Scientist: How does the starting antibody Fv sit on its target, a transcription regulator?

Target: MSTDGTSDLLDLLGEARNREILAATSRETLSAKELSEECDVALSTIYRRVDEMVEHDLLVERTRIESDGSHHSVFDANVDRVGVDVGDGTIEVSLHVREDAAERFSRIWSHIRGT

Starting design: VH: QVQLVQSGAEVKKPGASVKVSCKASGYTFTRPAIHWVRQAPGQGLEWMGRIHPKKGTPKYAPRLQDRVTMTRDTSTSTVYMELSSLRSEDTAVYYCARLGYFPSDENSIKDYWGQGTTVTVSS VL: DVVMTQSPLSLPVTLGQPASISCKSSQSLLAGDHGYALNWFQQRPGQSPRRLIYKASSRDSGVPDRFSGSGSGTDFTLKISRVEAEDVGVYYCMQDLEDPDTFGQGTRLEIK

Predicted starting complex, target first:
Amino acid sequence: MSTDGTSDLLDLLGEARNREILAATSRETLSAKELSEECDVALSTIYRRVDEMVEHDLLVERTRIESDGSHHSVFDANVDRVGVDVGDGTIEVSLHVREDAAERFSRIWSHIRGT
Amino acid sequence: QVQLVQSGAEVKKPGASVKVSCKASGYTFTRPAIHWVRQAPGQGLEWMGRIHPKKGTPKYAPRLQDRVTMTRDTSTSTVYMELSSLRSEDTAVYYCARLGYFPSDENSIKDYWGQGTTVTVSS
Amino acid sequence: DVVMTQSPLSLPVTLGQPASISCKSSQSLLAGDHGYALNWFQQRPGQSPRRLIYKASSRDSGVPDRFSGSGSGTDFTLKISRVEAEDVGVYYCMQDLEDPDTFGQGTRLEIK
């Protein structure tokens, strides 16, 4: 990850609404509409923020396809830890990716009885 | 079996307040948000605001924010909309609605509306 | 506020014929890569409203196939492929992309 990517991560985490989104999606898989209501912000704001957070690997986006042919995106936190190292005249940000993000999604589809 | 049942019709004078209730049943009263929409006689629909049942956090239409208060009571699964400083143009049918959404655990896309509460403001 | 403009405001139609209702928004309703935040509601005479369409083109559960939504950007259309007597009522578009949520003026559909 470039030095520019490190700055972008700190800026994203510096925004209270982004931290609210990350916290909410760490416990539950949520749609953008659910996040809009949870965080009390316009849906346009939610989509802009989740798209940025997905681009920077803070969230993971999945598409759910319904039996009636409709589909929608849901979001999960992709990380369980963010490290910030200060030294040698630089700041380095590292993401600790959650091992169960992909597994959580698989569990929903594969083990429906374990909801 | 989801049902929203509203309080009865009200007649008020200008300057008074009205508080309309909306009791939810048939589901766990935590999500989704309950919206309030009004309709003046012969007119279209106007969005007034919404309230999150679990958090209790309201969002109001800017045009009404100085006069509207939305609250909820989780013990009775009821939301309330209070409109103060009533004017004749506030005469309308007031609806509560649970608009469908996709929770991660529920794949249900259907809205539910209360029966409407007629509020008449007359001098 | 996002302004929603419907046309026509009155739509007499012959039973069994198609009907088409236009809705235009004052700004794009595009939600990134996630479609359009445009909804259609039906209000039958004397009844509460009911949502028919969300995300411009997705039908709510239990809504008949004769209802379809389309459009992009600022221009949206609700179509009824074959109007039935039960379709009489007022139809509203609504955007929920920006606060506050806003409705169109409504289109009254009547059988001529």

Colleague: Structures and binding outcomes here are all computed predictions, with nothing measured. Numbering is sequential along each chain, and residues without a chain label are the target's. The heavy chain faces an acidic patch, with heavy-chain R31 pairing with E28 and E38, and heavy-chain R50 with D40. The light chain meets the helical residues K33, S44, Y47 and D51.

Scientist: Do heavy-chain A33->L and Y101->F, with light-chain H34->Y, push affinity up or down?

Colleague: Neither, by prediction, so the start remains the running best. The leucine keeps the contact with E37 and reaches D40, while the phenylalanine grazes E34 and E37 instead of K33. The tyrosine trades histidine's hydrogen bonds to D51 and S73 for packing against K33 and L43. The binder shifts, and gains may offset losses.

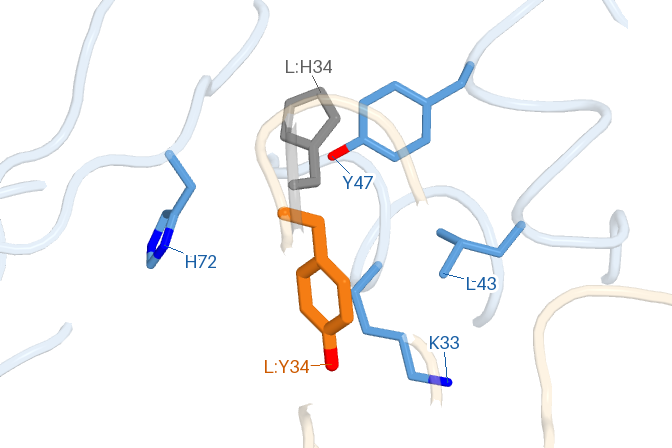
Light-chain H34->Y near K33, L43 and Y47, with the old side chain gray, the new orange and target residues blue. Dashes in these pictures mark polar contacts in a single prediction; the text follows the consensus of the predictions, so the two can differ.

Scientist: Can you tell me whether light-chain D96->Q improves or worsens binding?

Colleague: It is predicted to worsen it. The CDR-L3 aspartate forms a salt bridge with K33, which neutral glutamine cannot. That may be why the variant has no reliable placement.

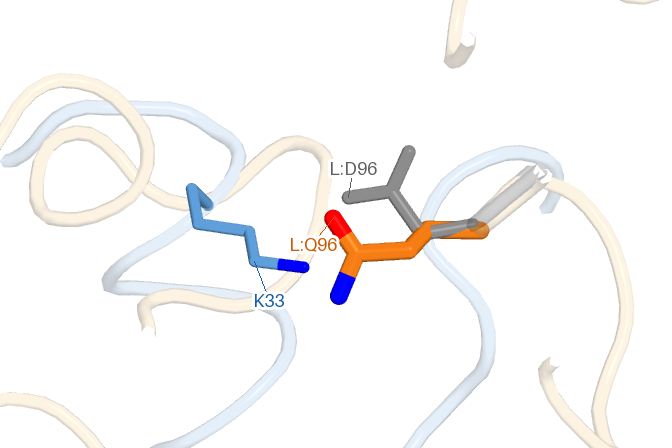
Light-chain D96->Q beside K33.

Scientist: Could heavy-chain F102->G give a tighter hold?

Colleague: No, the modelled hold stays similar, and the mutation is dropped. The CDR-H3 ring only brushes S31 and E34, and glycine makes no lasting contact, so there seems little to lose.

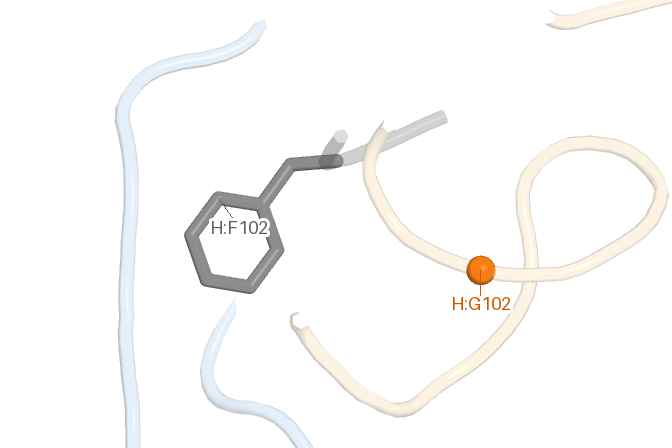
Heavy-chain F102->G, with no target residue close enough to draw.

Scientist: Do light-chain H34->L and A37->L compromise binding relative to the running best?

Colleague: Yes, severely, in the prediction, and the binder finds no dependable position. In CDR-L1, leucine cannot make histidine's hydrogen bonds to D51 and S73, and enlarging the alanine might crowd L43. Either could be responsible.

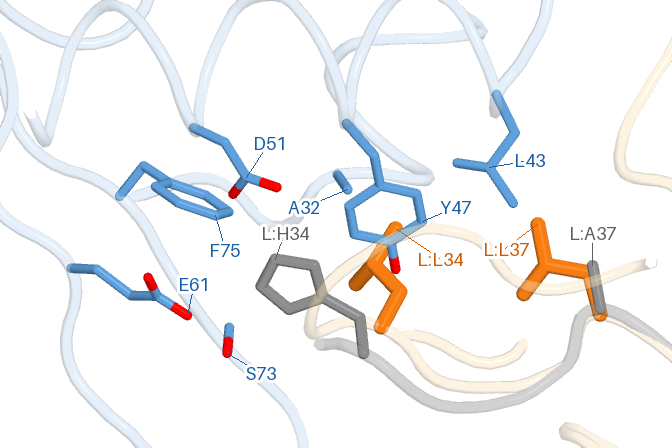
Light-chain H34->L and A37->L near L43, Y47, D51 and S73.

Scientist: Is light-chain L97->T a neutral change?

Colleague: No, it is predicted to be very detrimental. This CDR-L3 leucine rests against S44, their backbones hydrogen-bonded. Shorter, beta-branched threonine may disturb that fit, though its placement is too uncertain to tell.

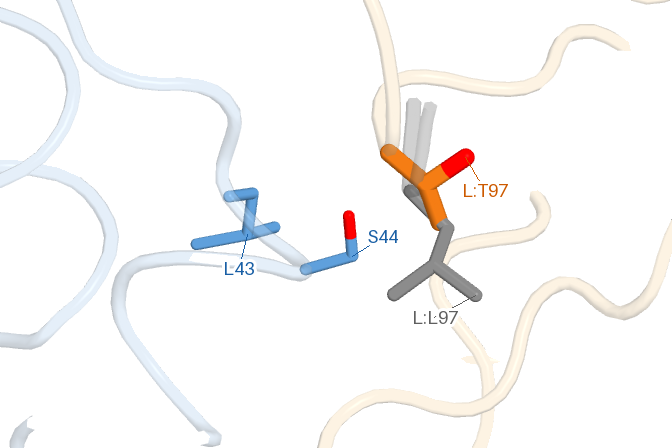
Light-chain L97->T beside L43 and S44.

Scientist: In your opinion, does heavy-chain H52->N move affinity up or down?

Colleague: Up, as computed, making it the running best. In CDR-H2, histidine hydrogen-bonds to E38, whereas asparagine bonds to D40 and the backbone of E37 and E38. The compact amide probably fits this helix end better. Heavy-chain K55 gains salt bridges with E20 and D40, while heavy-chain R50 loses its own with D40.

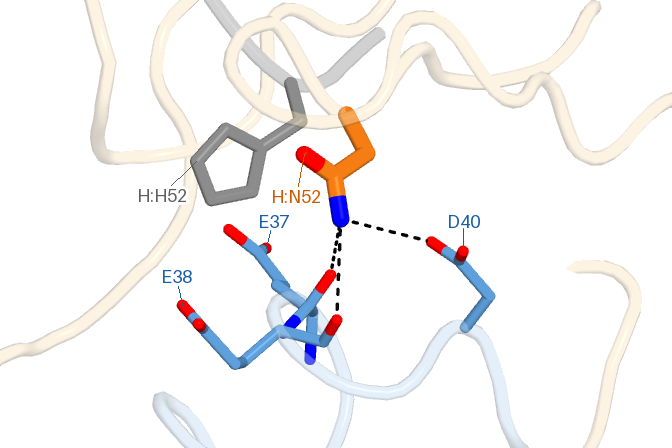
Heavy-chain H52->N beside E37, E38 and D40.

Scientist: Do heavy-chain S104->R and light-chain Y36->N and R59->H improve or worsen binding?

Colleague: They improve predicted binding, and all three carry forward. Serine hydrogen-bonds to E34; the longer, positive arginine lies against it and forms a salt bridge with E28. Light-chain position 36 has no stable contact either way, and light-chain position 59 keeps skimming D68. The salt bridge is a plausible cause, but is not isolated.

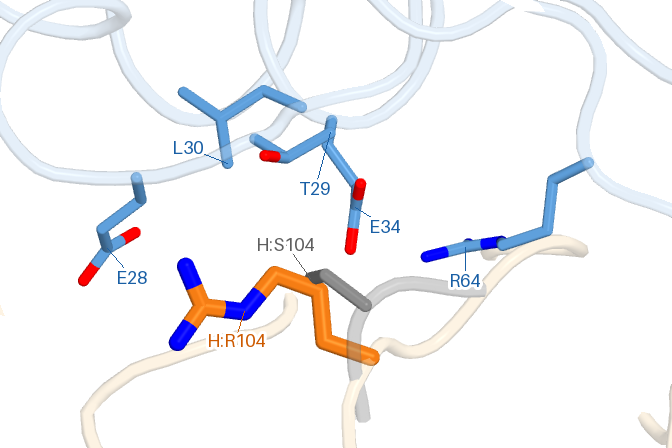
Heavy-chain S104->R near E28, L30 and E34.

Scientist: Could heavy-chain N52->R tighten the hold?

Colleague: No, expect a much looser hold. Asparagine's bonds to E37, E38 and D40 give way to no clear arrangement. Arginine's charge suits the patch, but it is probably too long here.

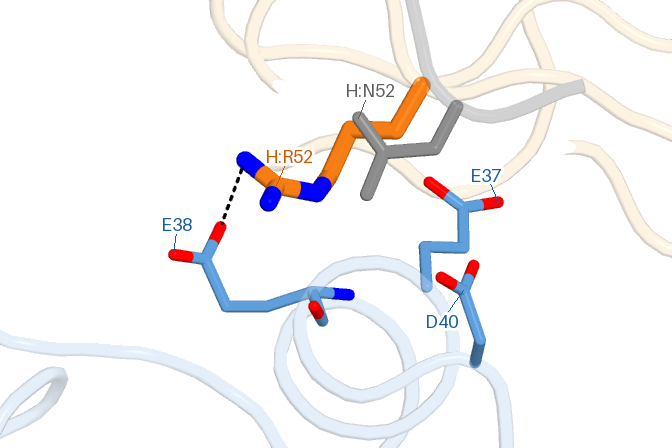
Heavy-chain N52->R beside E37, E38 and D40.

Scientist: Do heavy-chain A33->L and K59->Q compromise binding?

Colleague: Yes, predicted binding falls sharply, with no trustworthy placement. The alanine sits against E37, and the lysine bonds to D40's backbone. This leucine is tolerated in the first variant, so losing a positive charge near D40, or the altered surroundings, may matter.

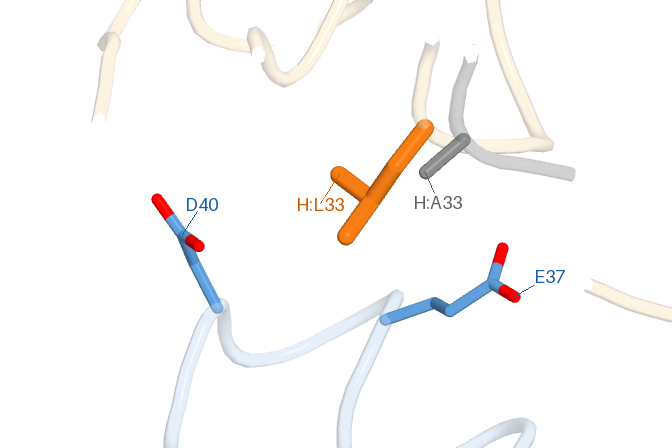
Heavy-chain A33->L beside E37 and D40.

Scientist: Is heavy-chain A33->F with light-chain D96->S neutral?

Colleague: No, the pair is modelled as highly detrimental, leaving the new contacts unresolved. Phenylalanine may crowd E37 where alanine fits, and serine cannot keep the salt bridge with K33. Their shares cannot be separated.

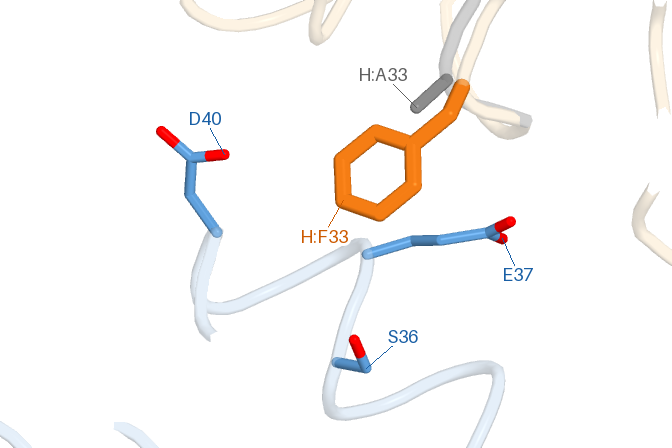
Heavy-chain A33->F near S36, E37 and D40.

Scientist: Which way does heavy-chain P103->A push affinity?

Colleague: Neither way, the prediction suggests, so proline stays. It only grazes E34 and R64, while alanine makes backbone hydrogen bonds with both and touches L30. The contacts don't explain why this brings no gain.

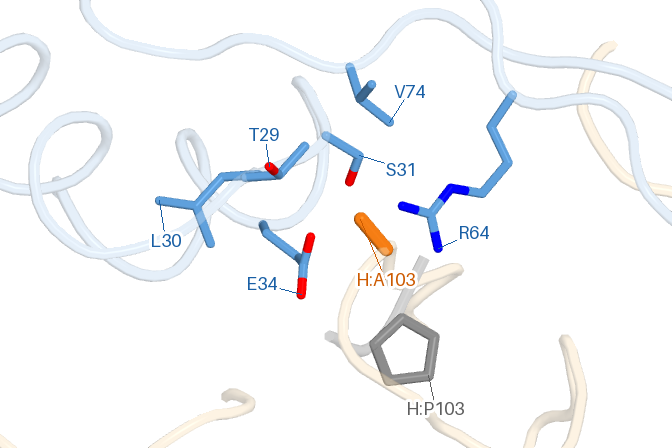
Heavy-chain P103->A near L30, E34 and R64.

Scientist: Does light-chain H34->Y alone improve or worsen binding?

Colleague: It greatly worsens predicted binding. Tyrosine keeps Y47 and reaches L43 but loses the hydrogen bond to D51, and light-chain L97 loses its backbone bond to S44. The first variant tolerates this mutation, perhaps because its different sequence and shifted position accommodate the larger ring.

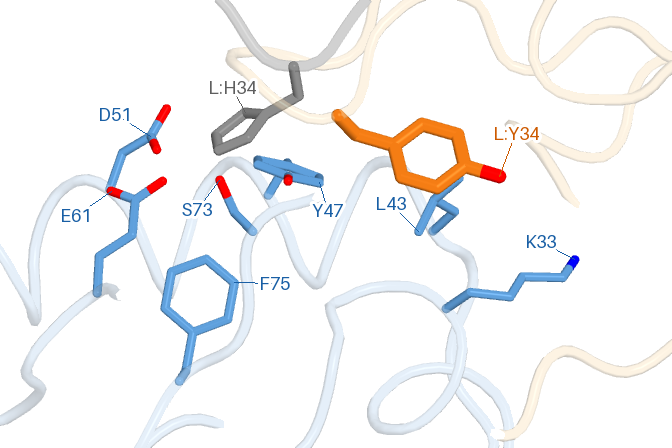
Light-chain H34->Y near L43, Y47 and D51.

Scientist: Could light-chain H34->L with D96->E give a tighter hold?

Colleague: No, the computed hold is far looser. Glutamate preserves the salt bridge with K33, while leucine touches Y47 and S73 but abandons D51. That points toward the lost histidine, although the longer acid could contribute.

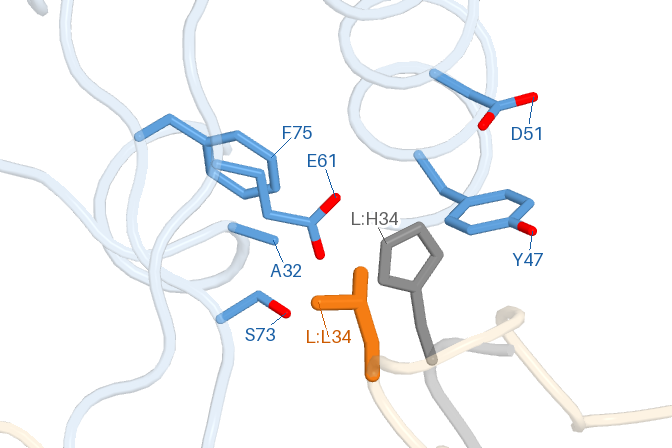
Light-chain H34->L near Y47, D51 and S73.

Scientist: Do heavy-chain P32->H and F102->G compromise binding?

Colleague: No, they bring a large predicted improvement and join the running best. Proline's faint contact with E37 disappears, and glycine gives up the ring's packing against E66 and H72. However, heavy-chain Y101 gains a backbone bond to S31, and heavy-chain P103 settles against T29 and L30. Glycine may let CDR-H3 reseat, but alone it is neutral in the starting design, so it may need the histidine or the intervening mutations.

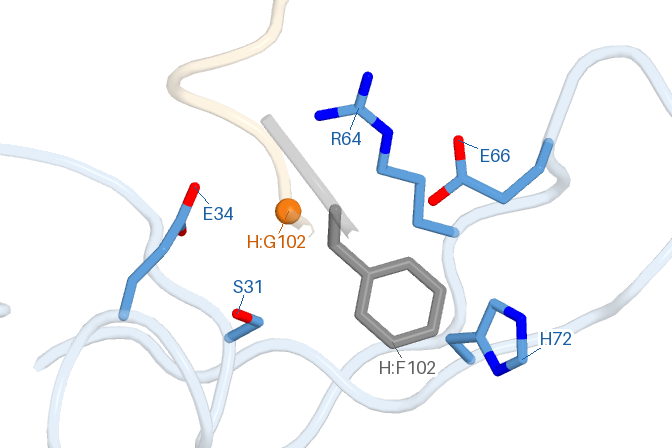
Heavy-chain F102->G near S31, E34, E66 and H72.

Scientist: Is heavy-chain Y101->D with light-chain K55->V and D96->I neutral?

Colleague: No, it is strongly detrimental in the model, with no settled binding position. The original residues pack against K33, hydrogen-bond to H72 and pair with K33, respectively. Removing the ring and making two polar partners hydrophobic could each hurt.

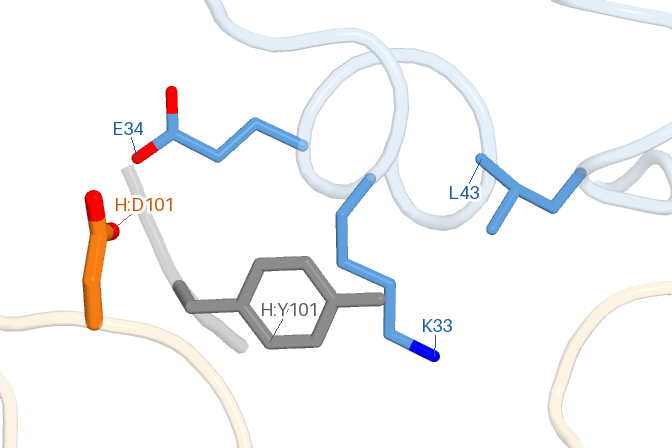
Heavy-chain Y101->D near K33, E34 and L43.

Scientist: Do heavy-chain N52->H, E106->G and N107->G send affinity up or down?

Colleague: Predicted affinity stays level, so none is kept. Histidine rests against E37 and E38 without asparagine's bond to D40, while the glycines exchange a backbone bond to R64 for one to S67. Since asparagine outranks histidine earlier, the more flexible loop may compensate.

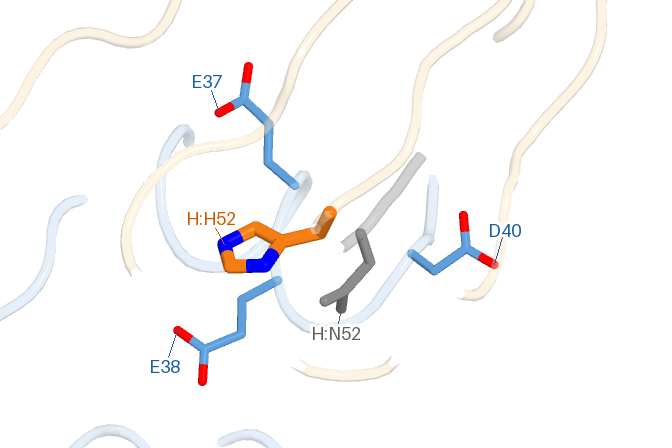
Heavy-chain N52->H beside E37, E38 and D40.

Scientist: Does light-chain H59->R improve or worsen binding?

Colleague: Neither; it looks neutral in the prediction, and histidine stays. Both residues make a backbone hydrogen bond with D68, so histidine's extra packing there seems dispensable.

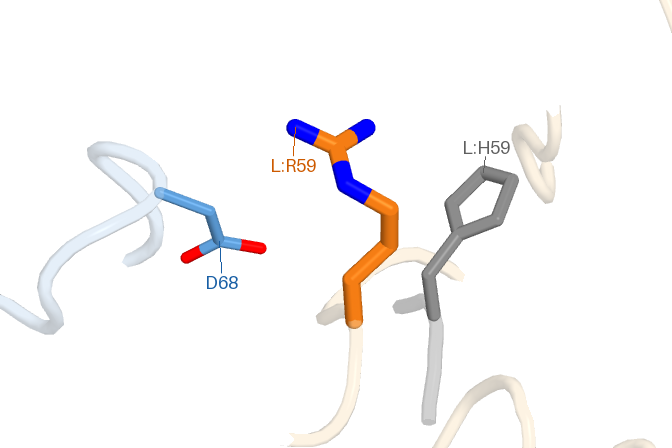
Light-chain H59->R beside D68.

Scientist: Which variant ranks best overall?

Colleague: The one carrying heavy-chain P32->H, H52->N, F102->G and S104->R with light-chain Y36->N and R59->H. It is predicted to bind far better than the start, with a confidently modelled interface.

Its sequence: VH: QVQLVQSGAEVKKPGASVKVSCKASGYTFTRHAIHWVRQAPGQGLEWMGRINPKKGTPKYAPRLQDRVTMTRDTSTSTVYMELSSLRSEDTAVYYCARLGYGPRDENSIKDYWGQGTTVTVSS VL: DVVMTQSPLSLPVTLGQPASISCKSSQSLLAGDHGNALNWFQQRPGQSPRRLIYKASSHDSGVPDRFSGSGSGTDFTLKISRVEAEDVGVYYCMQDLEDPDTFGQGTRLEIK

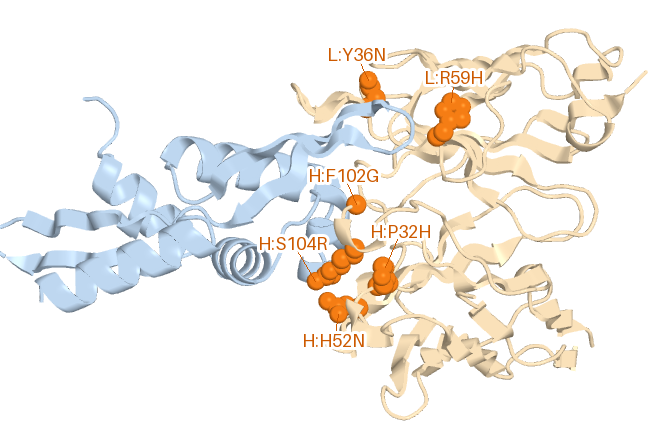
The final complex, with the target pale blue, the binder pale orange and side chains differing from the start as orange spheres.

Scientist: What does this target want from a binder?

Colleague: Along the acidic patch, the predictions favor compact, hydrogen-bonding heavy-chain N52, with positive charges where they can reach: heavy-chain R31, K55 and R104. The favored design also combines heavy-chain H32 and G102, with CDR-H3 lying along T29 to S31. On the helices, they favor acidic light-chain D96 for K33, light-chain L97 for packing at S44, and light-chain H34, whose polar ring meets both Y47 and D51.

They argue against arginine at heavy-chain 52, threonine at light-chain 97, removing the charge at light-chain 96 and, less cleanly, tyrosine or leucine at light-chain 34. Bulk at heavy-chain 33 is suspect, but appears only alongside other mutations.